# Side-chain replacements in a minibinder against tRNA-specific adenosine deaminase

The target is tRNA-specific adenosine deaminase from Pseudomonadota.

Target sequence: MSDINRQDEFFMRRAIELASLAEAEGEVPVGAVAVLNGRVIGEGWNRSIGQHDATAHAEIMALRQAGKVCSNYRLLDVVLYVTLEPCPMCAAAMVHSRIGRVVFGAPDPKTGAAGSVMNLLSYAGVNHHVAFQGGVLDTECRQQLQAFFKRRRAEKKALKQQADQRTVTQGSHKKDP

Starting binder: QKISEEERRRLERRIAELEERIAVLEEEDERLMAEIAESGFAEELMEKYYKHYSAITRLWIEVYRLRRELERKLRQ

In silico complex, binder last:
């Protein structure tokens, strides 16, 4: 395995661990790591529900932290690792931040803006090009998301069963002496 | 259910203990990352770092769980 592949997998594994923090808080498990010169300068995980903030995606949180570390909104030569293909909001933020490269794990067929639904990183007229690569630890990133949604469906099913049992009990014939 | 003062202090102490352990491990995380940045991404060193970082993550997950439990009980 080449050193670039090892580096990309290494930082993607850190992003996967950050995604676990999102999951522990009841958020969709997406994690992101911003790296400059081999050093982590920003970390983020999805916090939209907990912060009541539609923009609190893993990528945005990581880019904000990197900006503070660098004392600069221009993040030249930064590589951003994210477990899920960025949505249009995050892709635009990457261009505005002037990052060099984004590496993502799983594609997002519903909202992905790095090749799935659209590509905001390389359209004509963009004033800064962000290099991109998907598929790094794709299986692990995909499985993490799938496991989360499977658990959430099971929790919704259990809550519905409790509600149905309460409704049956409240309207039941058990109180006929 | 209303939380007792004794139970509140126990949860707070447990959280503080975990946060102290995390702080110590985060200092070692910085040293391992610096070593990797200087010596390259050798598999053994990356595996050592990954195990270390996974341990930090598990401790943070427990801290968040306890904080939610404390918050839920304080609202009662």
């Amino acid at each position: 395995m080449s050193d670039i592949n090892r580096q990309d997998e290494f930082f993607m594994r850190r992003a996967i661990e950050l995604a676990s923090l999102a999951e522990a808080e009841g958020e969709v498990p997406v994690g992101a790591v911003a790296v400059l010169n081999g050093r982590v300068i920003g970390e983020g995980w999805n916090r939209s529900i907990g912060q009541h903030d539609a923009t609190a995606h893993a990528e945005i949180m990581a880019l904000r932290q990197a900006g503070k570390v660098c004392s600069n909104y221009r993040l030249l030569d930064v590589v951003l690792y994210v477990t899920l293909e960025p949505c249009p909001m995050c892709a635009a933020a990457m261009v505005h931040s002037r990052i060099g490269r984004v590496v993502f794990g799983a594609p997002d067929p519903k909202t992905g803006a790095a090749g799935s639904v659209m590509n905001l990183l390389s359209y004509a007229g963009v004033n800064h090009h962000v290099a991109f690569q998907g598929g790094v630890l794709d299986t692990e990133c995909r499985q993490q998301l799938q496991a989360f949604f499977k658990r959430r469906r099971a929790e919704k099913k259990a809550l519905k069963q409790q509600a149905d049992q309460r409704t049956v009990t409240q309207g039941s014939h058990k109180k006929d002496p | 259910q209303k939380i007792s003062e004794e139970e509140r202090r126990r949860l707070e102490r447990r959280i503080a203990e975990l946060e102290e352990r995390i702080a110590v491990l985060e200092e070692e995380d910085e040293r391992l990352m610096a070593e990797i940045a200087e010596s390259g991404f050798a598999e053994e060193l990356m595996e050592k770092y990954y195990k270390h970082y996974s341990a930090i993550t598990r401790l943070w997950i427990e801290v968040y769980r306890l904080r939610r439990e404390l918050e839920r009980k304080l609202r009662q």

All structures and outcomes here are computed predictions, not measurements.

## 1. Asp29 to Leu, Tyr49 to Phe

In this model, Asp29 to Leu with Tyr49 to Phe appears to leave the binder worse at binding. In the starting design, Asp29 on helix 1 forms a salt bridge with target Arg14, while Tyr49 on helix 2 hydrogen-bonds to that arginine and rests against target Phe10. The candidate has no reliable pose, possibly because neither replacement offers the arginine a polar partner.

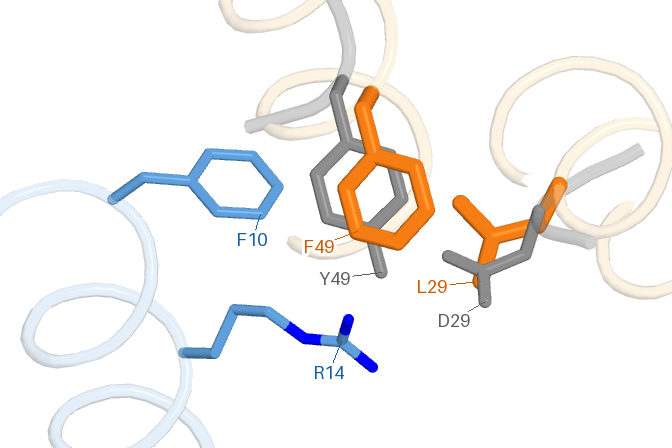
Asp29 to Leu and Tyr49 to Phe beside target Phe10 and Arg14, with old side chains gray, new ones orange and target residues blue. These views use one predicted model apiece and draw its polar contacts as dashes; the text follows the consensus of the predictions, so the two can differ.

## 2. Met46 to Arg, Arg65 to Gln

Checked in silico, Met46 to Arg with Arg65 to Gln looks like a downgrade. On helix 2, Met46 lies against target Arg6 and Phe10, while Arg65 has no consistent partner. Placement becomes uncertain. A positive charge beside target Arg6 may be unwelcome, though the replacements are not separated.

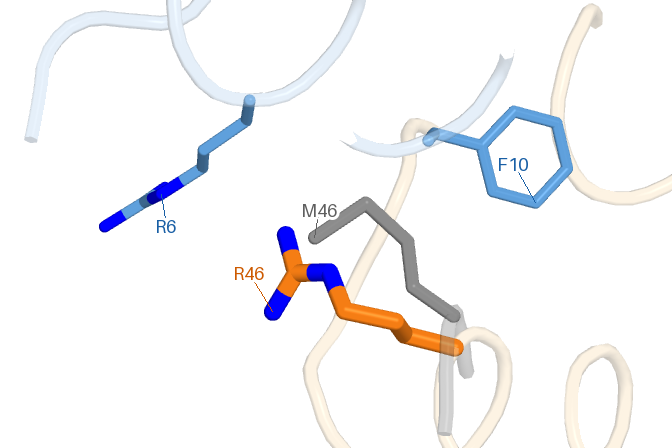
Met46 to Arg, overlaid on the earlier pose, near target Arg6 and Phe10.

## 3. Ile36 to Val

After Ile36 to Val, predicted binding is far better than that of the starting design. Both side chains touch target Phe10 from helix 1. Elsewhere, binder Tyr64 gains packing with target Trp45, and binder Arg68 with target Glu25. The smaller valine may let the helices settle differently, although its own contact does not explain the gain. This becomes the current lead.

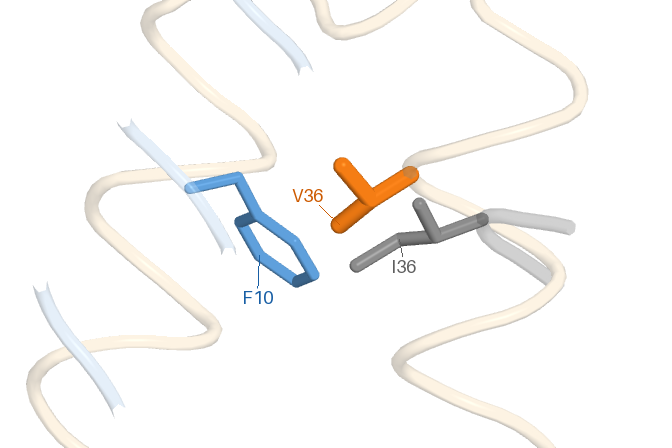
Ile36 to Val beside target Phe10.

## 4. Phe41 to Asp, Tyr64 to His

Carrying Phe41 to Asp and Tyr64 to His, the binder forms a far weaker modelled interaction than the current lead. Loop residue Phe41 normally covers target Arg6, Gln7 and Phe10, and Tyr64 on helix 2 meets target Glu25 and Trp45. No dependable pose emerges, perhaps because both ends of the interface lose nonpolar surface.

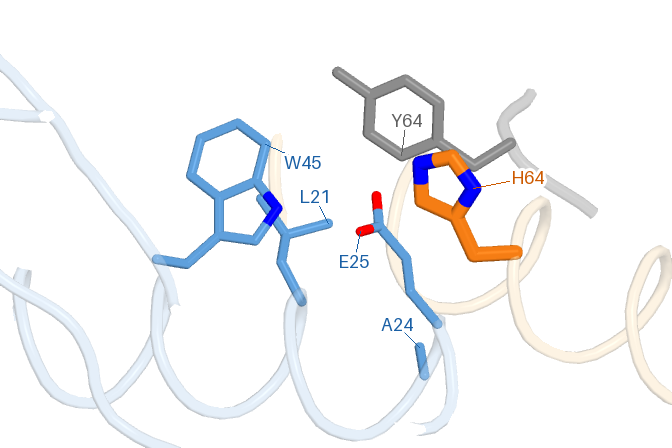
Tyr64 to His among target Leu21, Ala24, Glu25 and Trp45.

## 5. Phe41 to Glu, Arg68 to Trp

With Phe41 to Glu and Arg68 to Trp in place, the binder is predicted to fall far short of the current lead. It cannot be placed with confidence. A carboxylate probably substitutes poorly for a ring beside target Phe10, but a bulky tryptophan where helix 2 meets target Glu25 could also contribute.

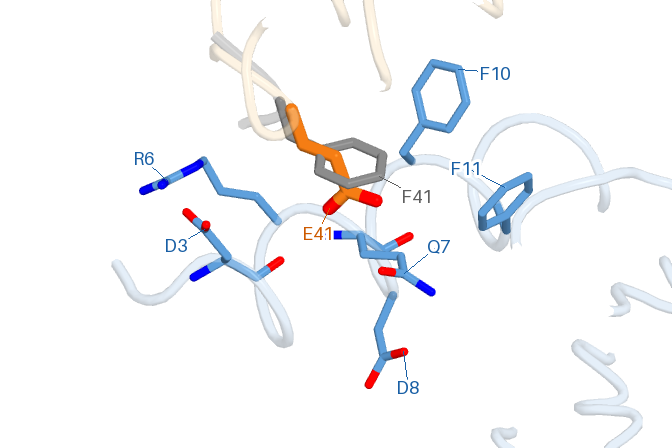
Phe41 to Glu, overlaid on the earlier pose, near target Arg6, Gln7, Phe10 and Phe11.

## 6. Val36 to Tyr, Met46 to Tyr

In this model, Val36 to Tyr with Met46 to Tyr leaves the binder far worse at binding. The original residues meet target Phe10 from different helices. Larger rings might crowd it, but the candidate's pose is too uncertain to tell.

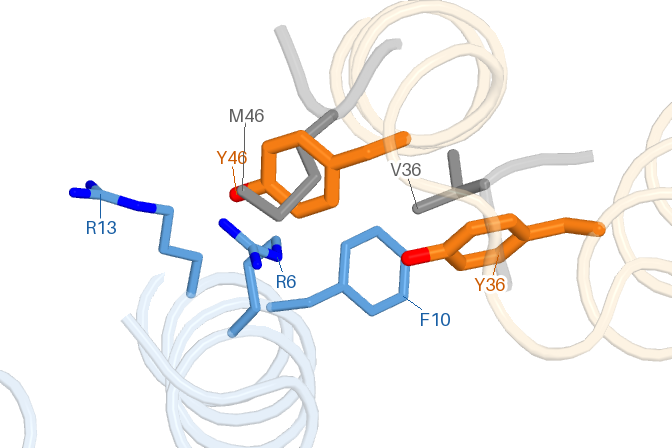
Val36 to Tyr and Met46 to Tyr near target Arg6, Phe10 and Arg13.

## 7. Ile61 to Leu

Checked computationally, Ile61 to Leu looks like a step down. This helix 2 position keeps target Leu21 but loses target Ala24. Binder Thr57, Tyr64 and Arg68 also lose packing against target Leu21, Trp45 and Glu25, respectively. Since the two side chains are isomers, branching seems to matter here.

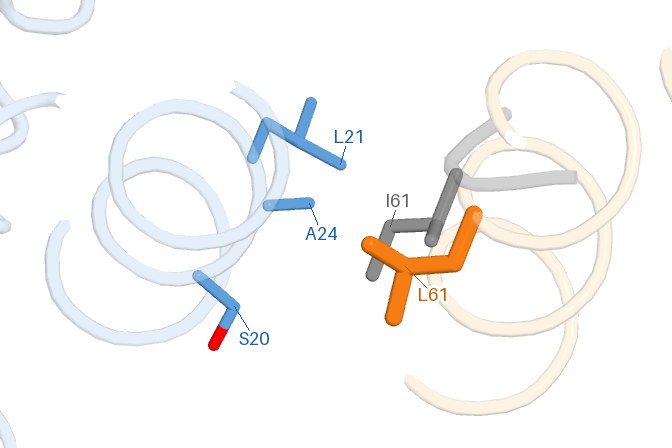
Ile61 to Leu beside target Ser20, Leu21 and Ala24.

## 8. Met46 to Tyr

After Met46 to Tyr alone, computed binding is worse than the current lead's. Tyrosine still touches target Phe10 but trades packing against target Arg6 for a hydrogen bond to its backbone. Binder Met33 gains target Phe11, while binder Arg68 loses target Glu25. Flexible methionine may fit this space better than a rigid ring.

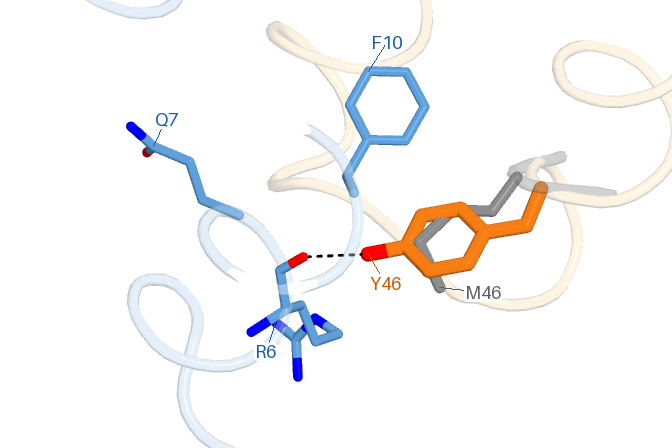
Met46 to Tyr beside target Arg6, Gln7 and Phe10.

## 9. Tyr53 to His, Thr57 to Ala

Carrying Tyr53 to His and Thr57 to Ala, the binder forms a much weaker predicted interaction than the current lead. Midway along helix 2, Tyr53 lies across target Arg14 and Glu17 and hydrogen-bonds to target Glu43. Binder Thr57 hydrogen-bonds to target Glu17 and touches target Leu21. No convincing pose remains, plausibly because shrinking both removes central packing.

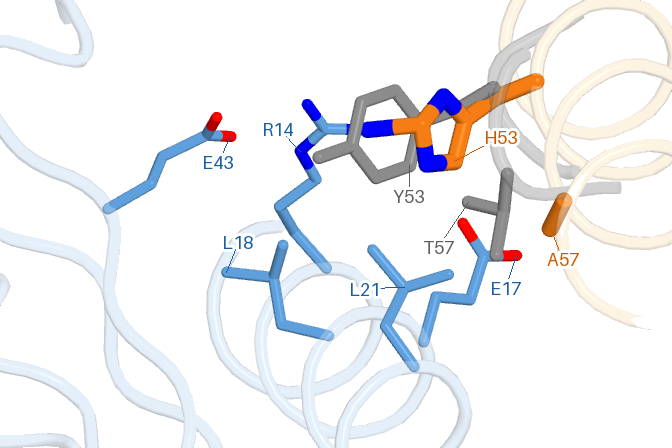
Tyr53 to His and Thr57 to Ala among target Arg14, Glu17, Leu18, Leu21 and Glu43.

## 10. Asp29 to Lys, Ser54 to Asp

With Asp29 to Lys and Ser54 to Asp, the binder is expected to underperform the current lead by a wide margin. Lysine replaces the salt-bridge partner of target Arg14, and aspartate replaces a helix 2 serine that grazes target Glu17. Either could introduce charge repulsion, though the resulting placement is unreliable.

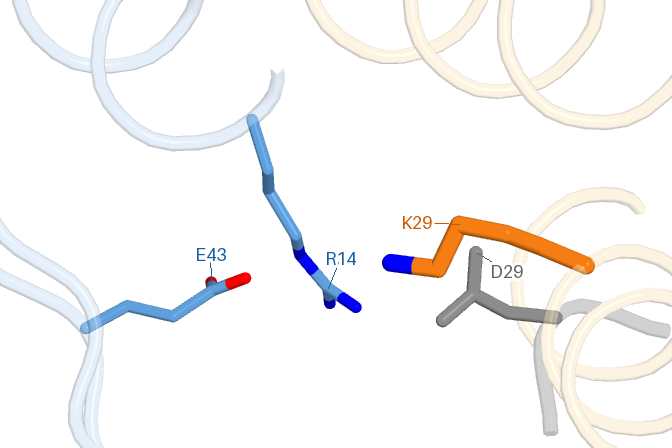
Asp29 to Lys near target Arg14 and Glu43.

## 11. Ala37 to Arg, Trp60 to Lys

In this model, Ala37 to Arg with Trp60 to Lys makes the binder far better at binding. On helix 1, where alanine has no lasting contact, arginine reaches target loop residue Gly38 and hydrogen-bonds to its backbone. On helix 2, lysine settles against target Leu21, which tryptophan only brushes. Binder Tyr64 loses target Trp45, and binder Arg68 loses target Glu25. The reach of either flexible side chain may outweigh those losses. Both replacements join the current lead.

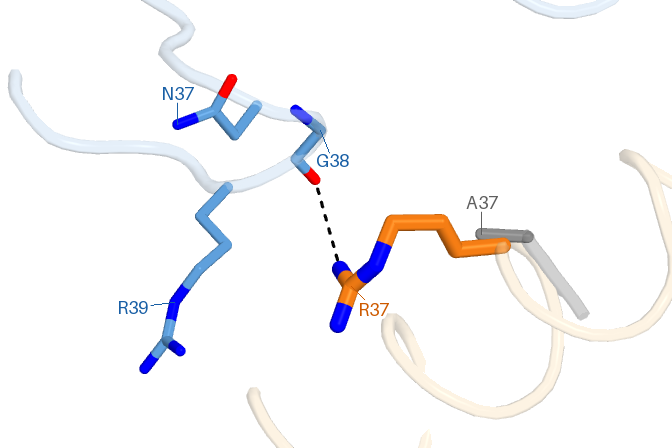
Ala37 to Arg beside target Asn37, Gly38 and Arg39.

## 12. Gln1 to Gly

Checked in silico, Gln1 to Gly looks like a wash. Neither residue engages the target consistently from the binder's N-terminus, so the result is unsurprising. Gln1 stays.

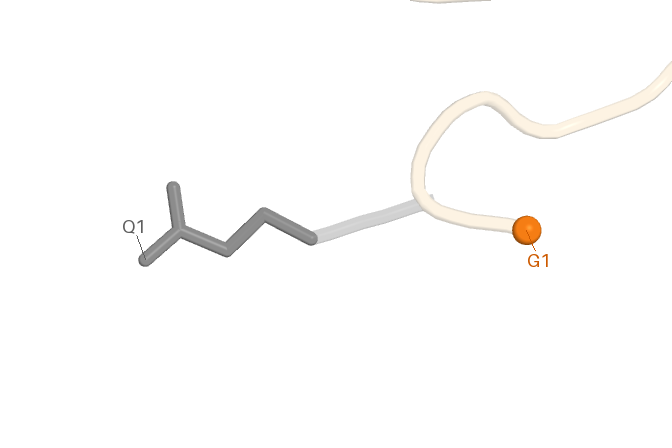
Gln1 to Gly, with the old binder overlaid on the new pose and no target residue near enough to draw.

## 13. Tyr53 to Phe

After Tyr53 to Phe, predicted binding is on par with the current lead's. Hydrogen bonds to target Arg14 and Glu43 disappear, but the ring stays against target Arg14 and Glu17 and adds target Leu18. The hydroxyl may be dispensable, or the added packing may compensate. Tyr53 stays.

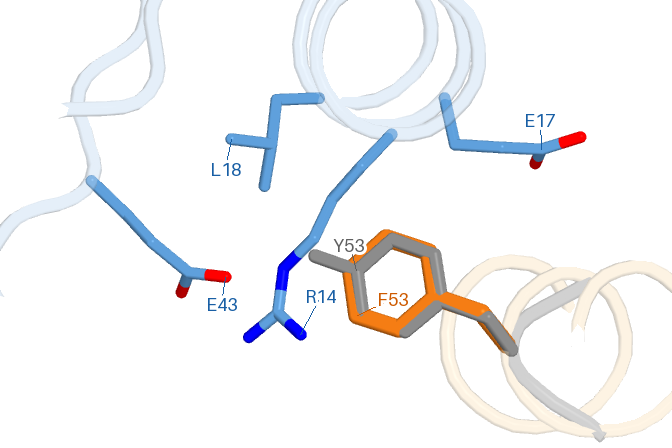
Tyr53 to Phe among target Arg14, Glu17, Leu18 and Glu43.

## 14. Tyr49 to Gln, Thr57 to Ile

Carrying Tyr49 to Gln and Thr57 to Ile, the binder forms a stronger modelled interaction than the current lead. Gln49 keeps target Phe10 but lacks the hydrogen bond to target Arg14. Ile57 exchanges a hydrogen bond to target Glu17 for packing and retains target Leu21. Binder Met33 also trades target Val40 for target Arg14. Extra nonpolar bulk at position 57 may help, but neither replacement is isolated. Both are carried forward.

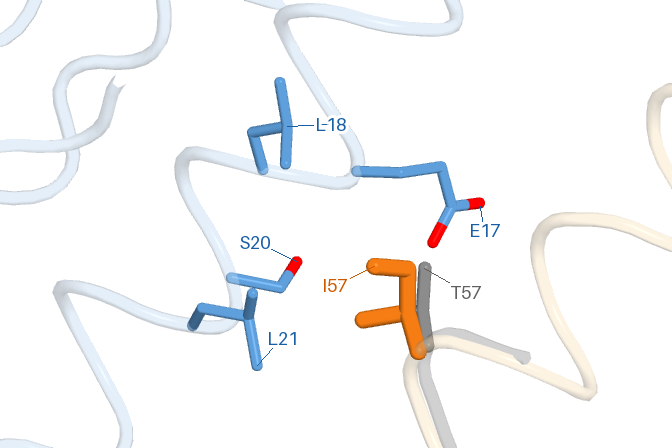
Thr57 to Ile among target Glu17, Leu18, Ser20 and Leu21.

## 15. Arg37 to Gln, Phe41 to Tyr

With Arg37 to Gln and Phe41 to Tyr in place, the binder is predicted to match the current lead. Gln37 keeps target Gly38 and hydrogen-bonds to the backbone of target Asn37, shedding both packing and possible repulsion with target Arg39. Tyr41 preserves the loop's contacts and adds packing against target Arg6. The chemistry seems largely conserved, and neither replacement is kept.

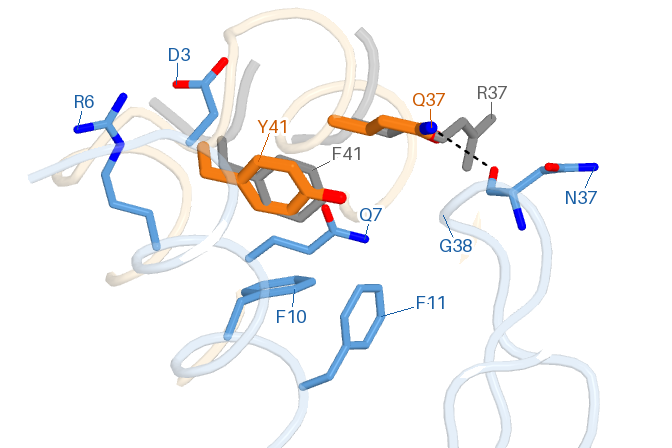
Arg37 to Gln and Phe41 to Tyr near target Arg6, Gln7, Phe10, Phe11, Asn37 and Gly38.

## 16. Phe41 to Asn, Ile57 to Val

In this model, Phe41 to Asn with Ile57 to Val leaves the binder worse at binding. Phenylalanine nestles against target Gln7, Phe10 and Phe11, whereas asparagine merely skims target Asp3, Arg6 and Gln7. Val57 keeps target Glu17 but loses target Leu21. Binder Tyr50 loses target Phe10 and gains target Glu17. Reduced hydrophobic coverage is a plausible cause.

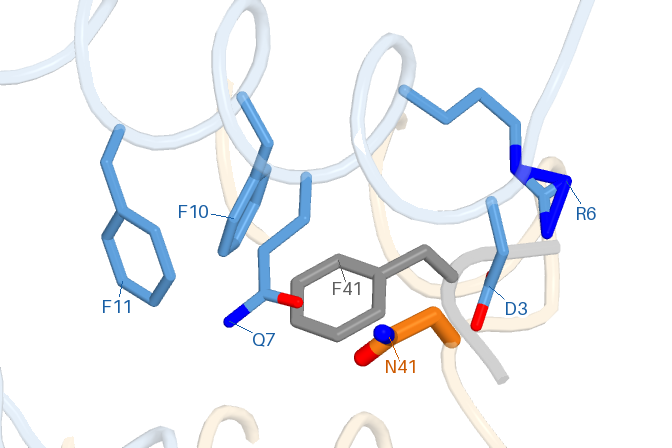
Phe41 to Asn near target Asp3, Arg6, Gln7, Phe10 and Phe11.

## 17. Met46 to Trp, Tyr64 to Lys

Checked computationally, Met46 to Trp with Tyr64 to Lys looks like a large downgrade. The binder adopts a different pose. Trp46 meets target Gln7, Phe10 and Phe11, the patch binder Phe41 covers in the current lead. Lys64 hydrogen-bonds to target Ser71 instead of lying against target Glu25. Added bulk at 46 or the missing ring at 64 may disfavor the earlier arrangement.

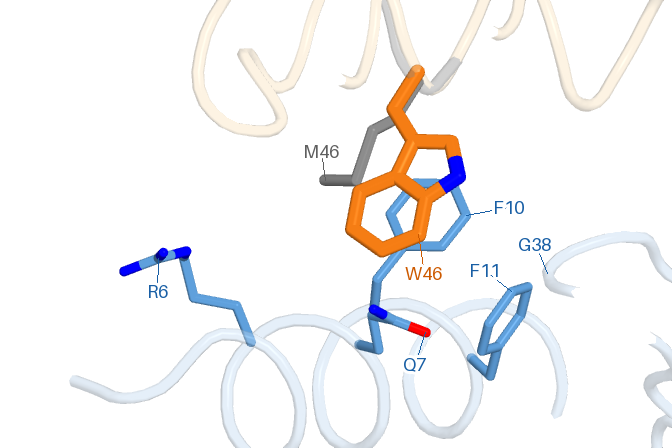
Met46 to Trp, with the old binder overlaid on the new pose, near target Arg6, Gln7, Phe10, Phe11 and Gly38.

## The resulting design

The overall best is candidate 14, predicted to bind far better than the start. It carries Ile36 to Val, Ala37 to Arg, Tyr49 to Gln, Thr57 to Ile and Trp60 to Lys.

Final binder: QKISEEERRRLERRIAELEERIAVLEEEDERLMAEVRESGFAEELMEKQYKHYSAIIRLKIEVYRLRRELERKLRQ

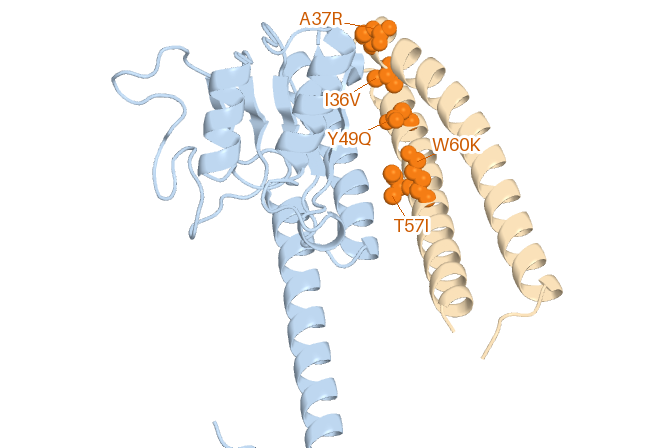
The final complex, with the target pale blue, the binder pale orange and side chains that differ from the start as orange spheres.

## What this target wants

The predictions favor a mostly nonpolar collar around target Phe10, formed by binder Met33, Val36, Phe41, Met46, Gln49 and Tyr50. Single replacements support compact valine at 36 and flexible methionine at 46. Paired replacements suggest keeping an aromatic ring at 41.

Around target Arg14, they favor an acidic residue at binder position 29 and tyrosine or phenylalanine at 53. Toward target Leu21, Ala24 and Glu25, the preferred binder set is Ile57, Lys60, Ile61 and Tyr64, while a long polar side chain at binder position 37 reaches the target loop at Gly38. Of these positions, only 53 and 61 are tested alone.

The predictions argue against leucine at binder position 61 and large rings at 46. Less certainly, because the evidence comes from pairs, they discourage acidic or small polar residues at 41, shrinking 57, and placing like charges opposite target Arg6, Arg14 or Glu17.